# Tuning a minibinder against a DUF1653 domain-containing protein

The target is a DUF1653 domain-containing protein: MNTREIKIGAKYRHFKGNEYLVLHVAKHSETLEEYVVYQALYGERGIWIRPLEMFLSMKEVEEKQVFRFEEIL

The starting minibinder is: MSRLEVEEAAIFFFMRSILKDIVGGIEVTSTSFERREIDGEEYIAVNARARDVDGNELSYELPMDEESFEFVVRSSAKALGLDLSN

Folding the sequences together gives this model.
């Protein structure tokens, strides 16, 4: 279970180190599932999408739970 | 239906609605997707063609990692009543 709330307009760091800006949270009108639209702050600054629950999820790295994406200032 | 045909239907279904929420005022007319690689990381490039209320043709790309693509395909196929067990 993940109780974090996503912050539109905030920066997040992926556990592999790359940084992203959250642009929007969209809801699929048919499935009602929510998706995060976010932009890479590196390279060509591509825009990506993934399920909101997955964006806010934890990931196990070396037997330690870490945030898949962690808000940064 | 083959797995690919299910994926194609699922992606069209997904993009039709999600782009309408993100952009508004458009109608998706076709979609495609292909596997690509950047910096040694694989991803799925999902593309859509759409038309706005004035008849202009627009194109969108929404890349996804494999985990996100699989989620979208499974969720959309379920909503469409399509079988992915093959």
């Amino acid at each position: 279970m993940n109780t974090r709330e996503i912050k539109i307009g905030a920066k997040y760091r992926h556990f592999k180190g790359n940084e992203y800006l959250v642009l929007h949270v969209a809801k699929h009108s048919e499935t009602l599932e929510e998706y995060v639209v976010y932009q890479a702050l590196y390279g060509e600054r591509g825009i990506w999408i993934r399920p909101l629950e997955m964006f806010l999820s934890m990931k196990e790295v070396e037997e330690k739970q870490v945030f898949r994406f962690e808000e940064i200032l | 239906m083959s797995r690919l045909e299910v994926e194609e239907a699922a992606i069209f279904f997904f993009m039709r609605s999600i782009l309408k929420d993100i952009v508004g005022g458009i109608e998706v007319t076709s979609t495609s997707f292909e596997r690509r690689e950047i910096d040694g990381e694989e991803y799925i490039a999902v593309n859509a063609r759409a038309r706005d209320v004035d008849g202009n043709e627009l194109s969108y790309e929404l890349p996804m990692d494999e985990e996100s693509f699989e989620f979208v395909v499974r969720s959309s196929a379920k909503a469409l009543g399509l079988d992915l067990s093959n």

Every structure here, and every gain, loss or tie in binding, is computed rather than measured.

Mutant 1. The binder takes D to L at position 65 and V to F at position 72, and its predicted binding is far weaker than the starting design's. Loop residue D65 had formed a salt bridge with target R50, while V72, in helix 2, rested against target Y35. The mutant cannot be placed reliably on the target; lost charge pairing, crowding by the larger ring, or both could be responsible.

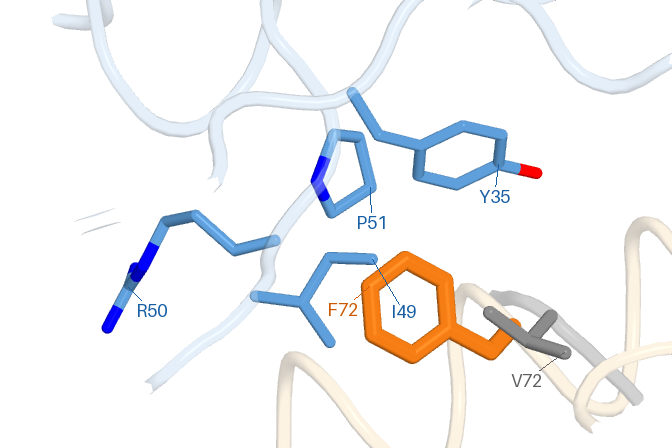
V to F at position 72, with the old side chain in gray, the new one in orange, and target Y35, I49, R50 and P51 in blue. In every panel, a dashed line is a polar contact in that particular model; some don't hold up in repeat predictions, and the text doesn't count them.

Mutant 2. Predicted affinity after E to T at position 41 and A to P at position 79: about unchanged. Position 41, in strand 2, gives up its salt bridge to target K16, and binder F14 loses a backbone hydrogen bond to target H28. Proline, like alanine, only grazes target T31. Neither lost bond looks essential, and the starting design remains the current lead.

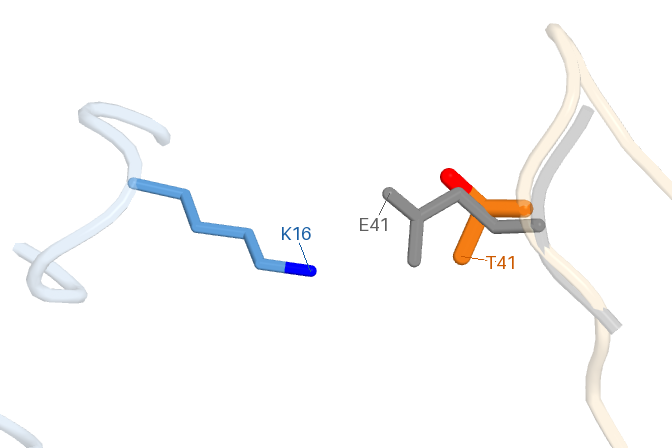
E to T at position 41, with target K16.

Mutant 3. Built into the current lead, E to K at position 67 and A to S at position 79 are predicted to loosen binding sharply. In helix 2, E67 had touched target M54 and paired with target R68. Lysine would plausibly repel that arginine, but no dependable complex emerges, and the serine's share is unknown.

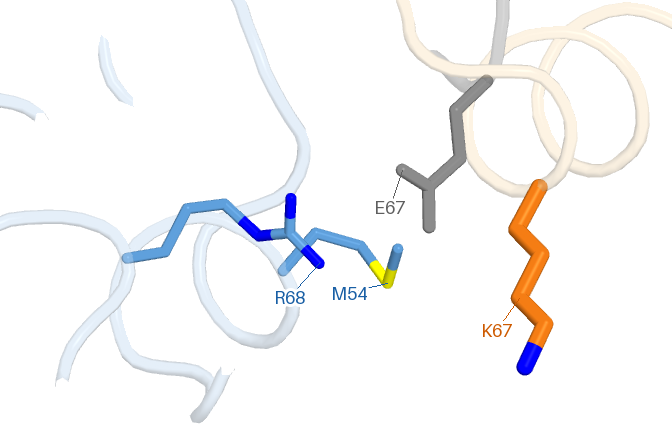
E to K at position 67, with target M54 and R68.

Mutant 4. The computed verdict on E to Y at position 67 with A to N at position 79: much worse. The same binder positions change, and again the binding arrangement is uncertain. Both mutants remove the acid facing target R68, a possible common cause, although both also alter the alanine near target T31.

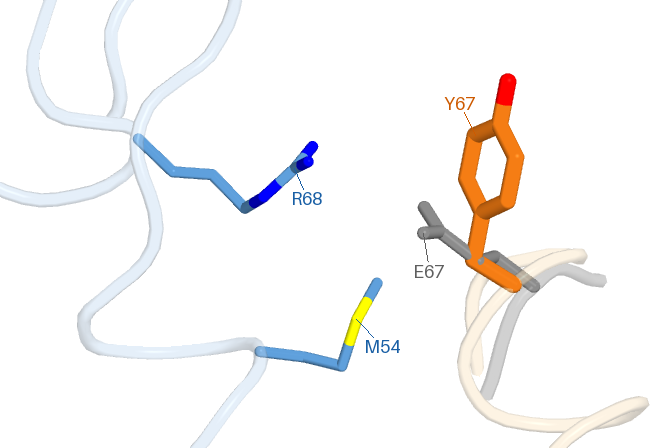
E to Y at position 67, with target M54 and R68.

Mutant 5. This one carries D to M at position 65 and S to N at position 76, and its modelled binding is stronger than the current lead's. Methionine trades the salt bridge to target R50 for contact with target W48, while binder E67 picks up R50. In helix 2, N76 hydrogen-bonds to target H28, where the shorter serine had no steady partner, though binder F14 loses its backbone bond to that histidine. Both changes carry forward.

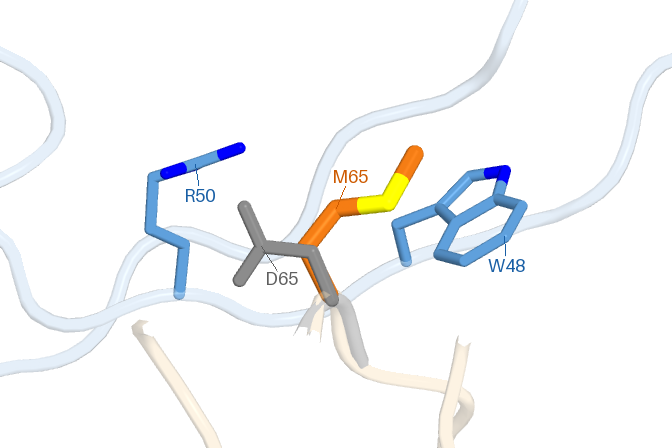
D to M at position 65, with target W48 and R50.

Mutant 6. Expected affinity after I to L at position 18 and Y to R at position 43: greatly reduced. I18, in helix 1, had nestled against target A26, K27, H28 and Y35, and Y43, in strand 2, against target W48. No trustworthy placement is found. Reshaping one hydrophobic contact or putting a charge into the other could each spoil the fit.

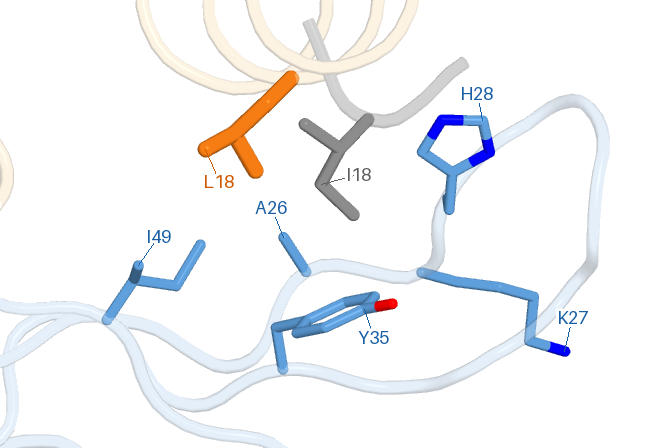
I to L at position 18, with target A26, K27, H28, Y35 and I49.

Mutant 7. Introduced alone, V to L at position 72 greatly loosens predicted binding. The lead's valine sits against target Y35, whereas the leucine mutant has no reliable docking arrangement. Along with the earlier phenylalanine, this suggests a space too tight for a larger side chain, however hydrophobic.

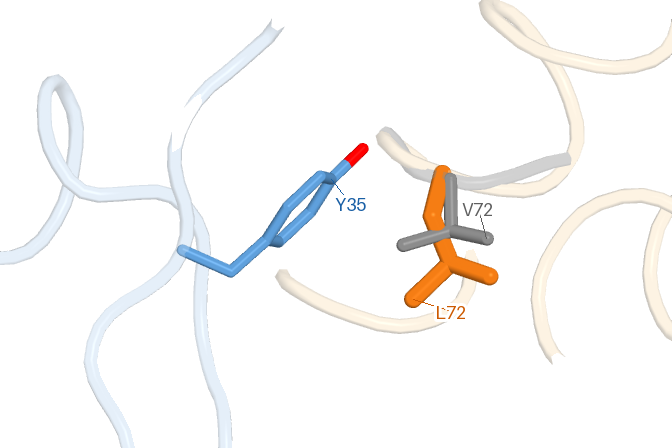
V to L at position 72, with target Y35.

Mutant 8. The modelled verdict on F to S at position 13 with M to Y at position 64: far worse. F13, in helix 1, had covered target H28 and E30, and M64, in strand 3, had met target I49. Serine removes a broad surface and tyrosine adds rigid bulk, but the complex is too uncertain to show which matters.

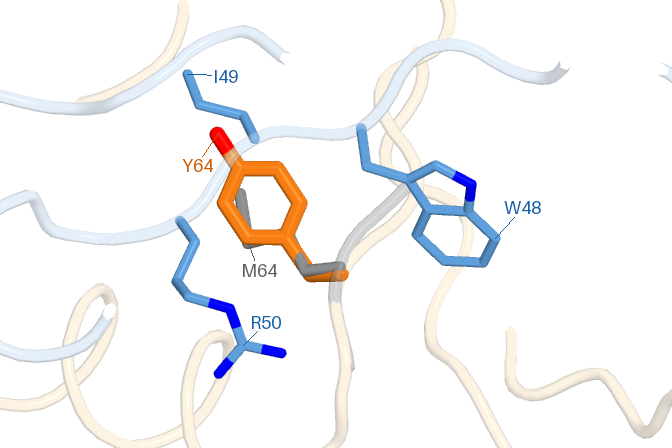
M to Y at position 64, laid onto the earlier design's pose, with target W48, I49 and R50.

Mutant 9. Here M to L at position 64 stands alone, and predicted binding is far weaker than the current lead's. The binder no longer finds a convincing placement. Leucine is still hydrophobic, so the contact with target I49 may depend on methionine's flexible, unbranched shape, which tyrosine also lacks.

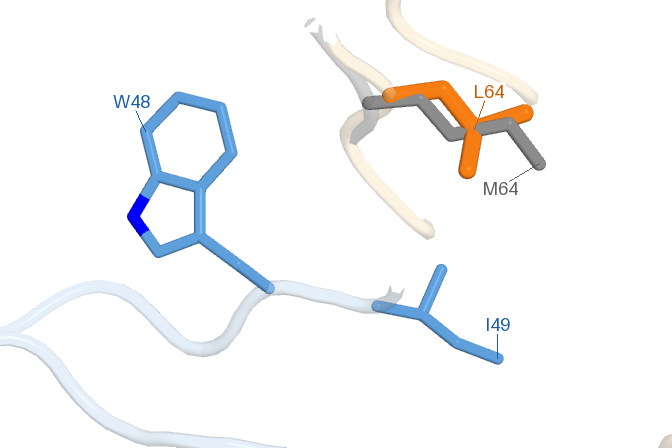
M to L at position 64, with target W48 and I49.

Mutant 10. Computed affinity after I to L at position 18 and L to E at position 62: sharply reduced. L62, in strand 3, had leaned on target I49, a poor neighbor for a charged group. The new contacts cannot be read reliably. Leucine at 18 now appears in two large losses, which makes it suspect without isolating its effect.

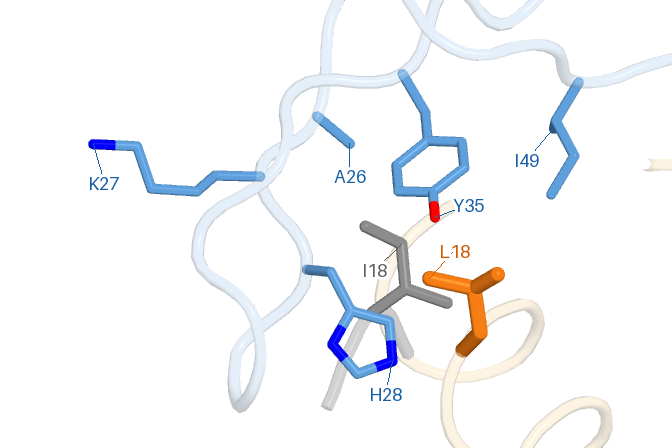
I to L at position 18, with target A26, K27, H28, Y35 and I49.

Mutant 11. Placed in the current lead, F to L at position 71 is expected to loosen binding severely. This helix 2 ring had lain against target E33 and P51, and without it the complex is poorly defined. Aromatic faces often stack well on proline, and the smaller leucine probably cannot supply the same surface.

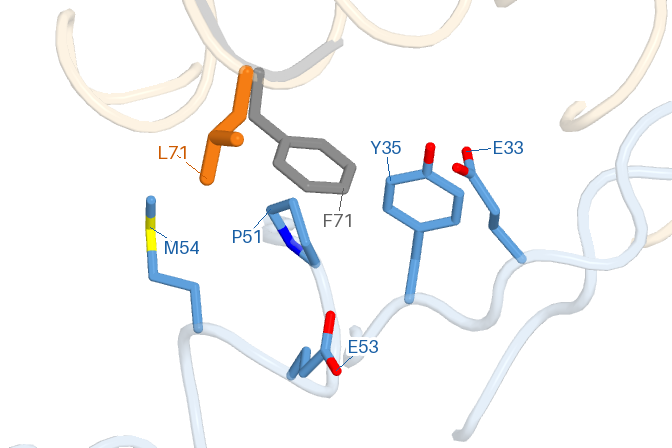
F to L at position 71, with target E33, Y35, P51, E53 and M54.

Mutant 12. The predicted verdict on M to D at position 65: improved. The restored aspartate gives up methionine's contact with target W48 and takes back target R50 from binder E67, suggesting that charge pairing suits this loop better. This becomes the current lead. It differs from the start only by N76, so the asparagine appears to account for mutant 5's gain.

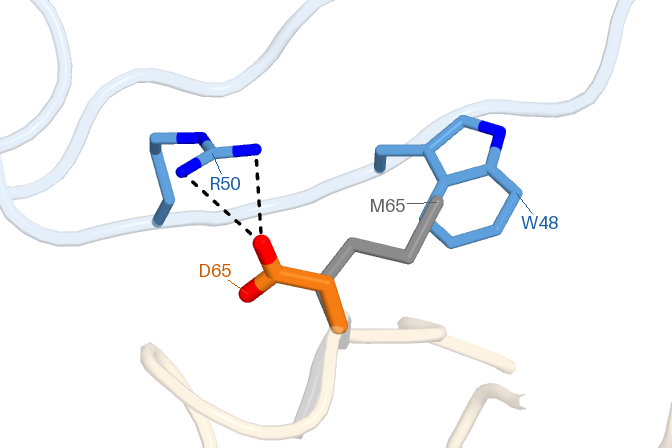
M to D at position 65, with target W48 and R50.

Mutant 13. With E to S at position 41 and F to L at position 71, modelled binding is far weaker than the current lead's. The changes remove the acid that paired with target K16 and the ring beside target E33 and P51, leaving no dependable placement. Leucine at 71 was already very costly alone, so the serine need not be to blame.

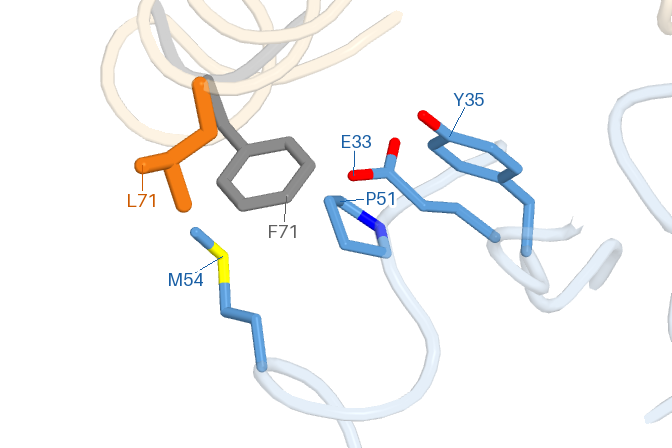
F to L at position 71, with target E33, Y35, P51 and M54.

Mutant 14. Predicted affinity after P to R at position 63 and S to T at position 68: greatly improved. In strand 3, R63 keeps proline's backbone hydrogen bond with target I49 and its contact with W48. It adds a salt bridge to target E44, contact with G46 and a backbone bond with I47, plausibly because arginine has the backbone NH that proline lacks. In helix 2, T68 meets target P51, where serine met R50. Elsewhere, binder D21 gains a hydrogen bond to target H24, and binder F14 and I22 reach target I49 and V37, respectively. Neither change is tested alone, and both carry forward.

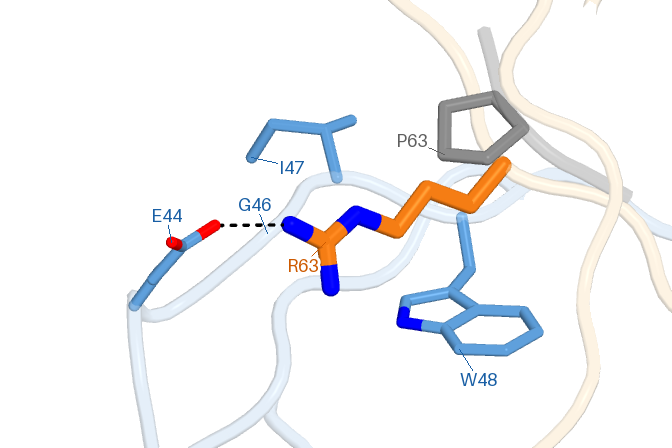
P to R at position 63, with target E44, G46, I47 and W48.

Mutant 15. Added to the current lead, F to M at position 14 and T to Q at position 68 loosen computed binding. In helix 1, M14 keeps target Y35 but loses the ring's contacts with H28 and I49. Q68 reaches further than threonine, bonding to the target I49 backbone and touching R50, P51 and M54. Binder E67 gains a salt bridge to target K59, while the contacts with target H24 and V37 disappear. The losses along helix 1 may outweigh the gains, though either change could be responsible.

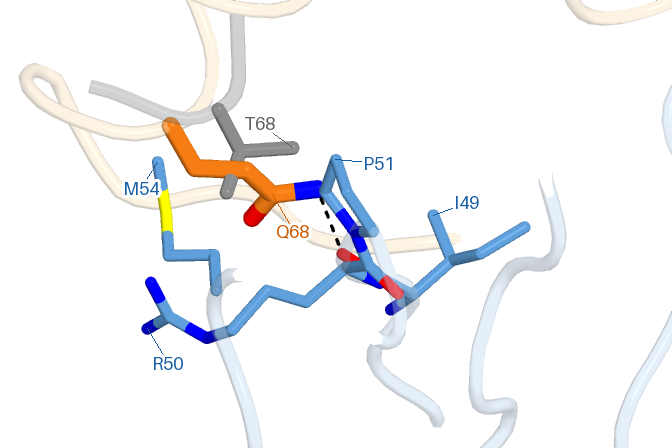
T to Q at position 68, with target I49, R50, P51 and M54.

Mutant 16. The computed verdict on E to L at position 41 with E to D at position 67: about steady. In the current lead, E41 hydrogen-bonds to target Y42 and touches W48; leucine lies against both without the bond. The shorter D67 keeps target M54 but loses the salt bridge to R68, so that bridge seems dispensable here. Neither change is kept.

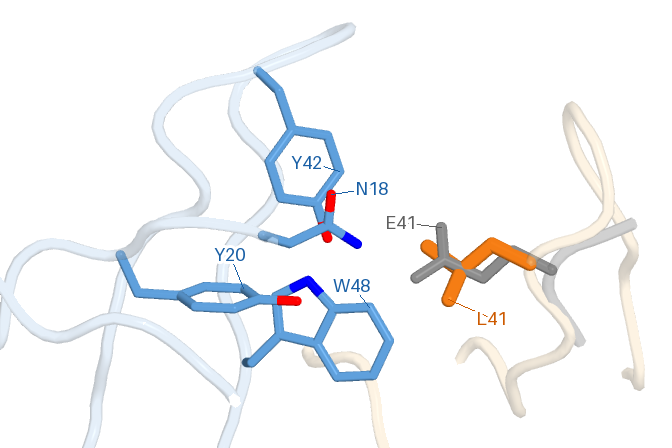
E to L at position 41, with target N18, Y20, Y42 and W48.

The best design overall is mutant 14, predicted to bind far better than the start, with a confidently modelled interface. It carries P to R at position 63, S to T at position 68 and S to N at position 76.

Its sequence is: MSRLEVEEAAIFFFMRSILKDIVGGIEVTSTSFERREIDGEEYIAVNARARDVDGNELSYELRMDEETFEFVVRSNAKALGLDLSN

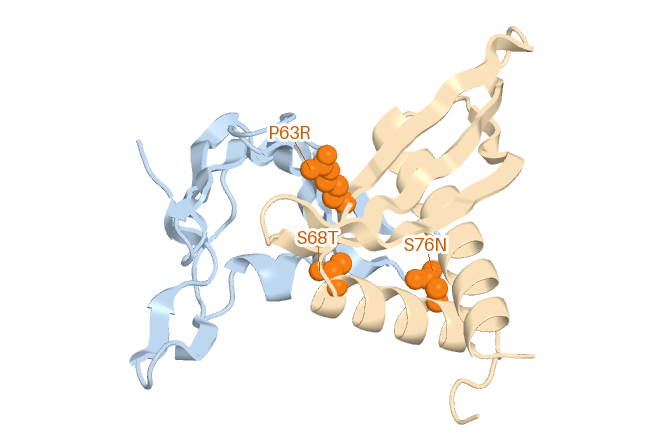
The final complex, with the target in pale blue, the binder in pale orange and side chains that differ from the start as orange spheres.

So what does this target want? The predictions favor a binder strand that pairs with the backbone of target I47 and I49, with arginine at 63 reaching target E44 and hydrophobic L62 and flexible M64 on either side. That arginine is favored in combination with threonine at 68. They also favor aspartate at 65 opposite target R50, and asparagine at 76 to hydrogen-bond with target H28.

Around these polar contacts, the models prefer closely fitted hydrophobic side chains: F14 and I18 against target H28 and Y35, an aromatic ring at 71 against target P51, and a small valine at 72 beside target Y35. Position 41 looks tolerant, while keeping an acid at 67 is the cautious choice. Above all, the predictions warn against treating hydrophobic residues as interchangeable: leucine alone at 64, 71 or 72 is enough to weaken modelled binding severely.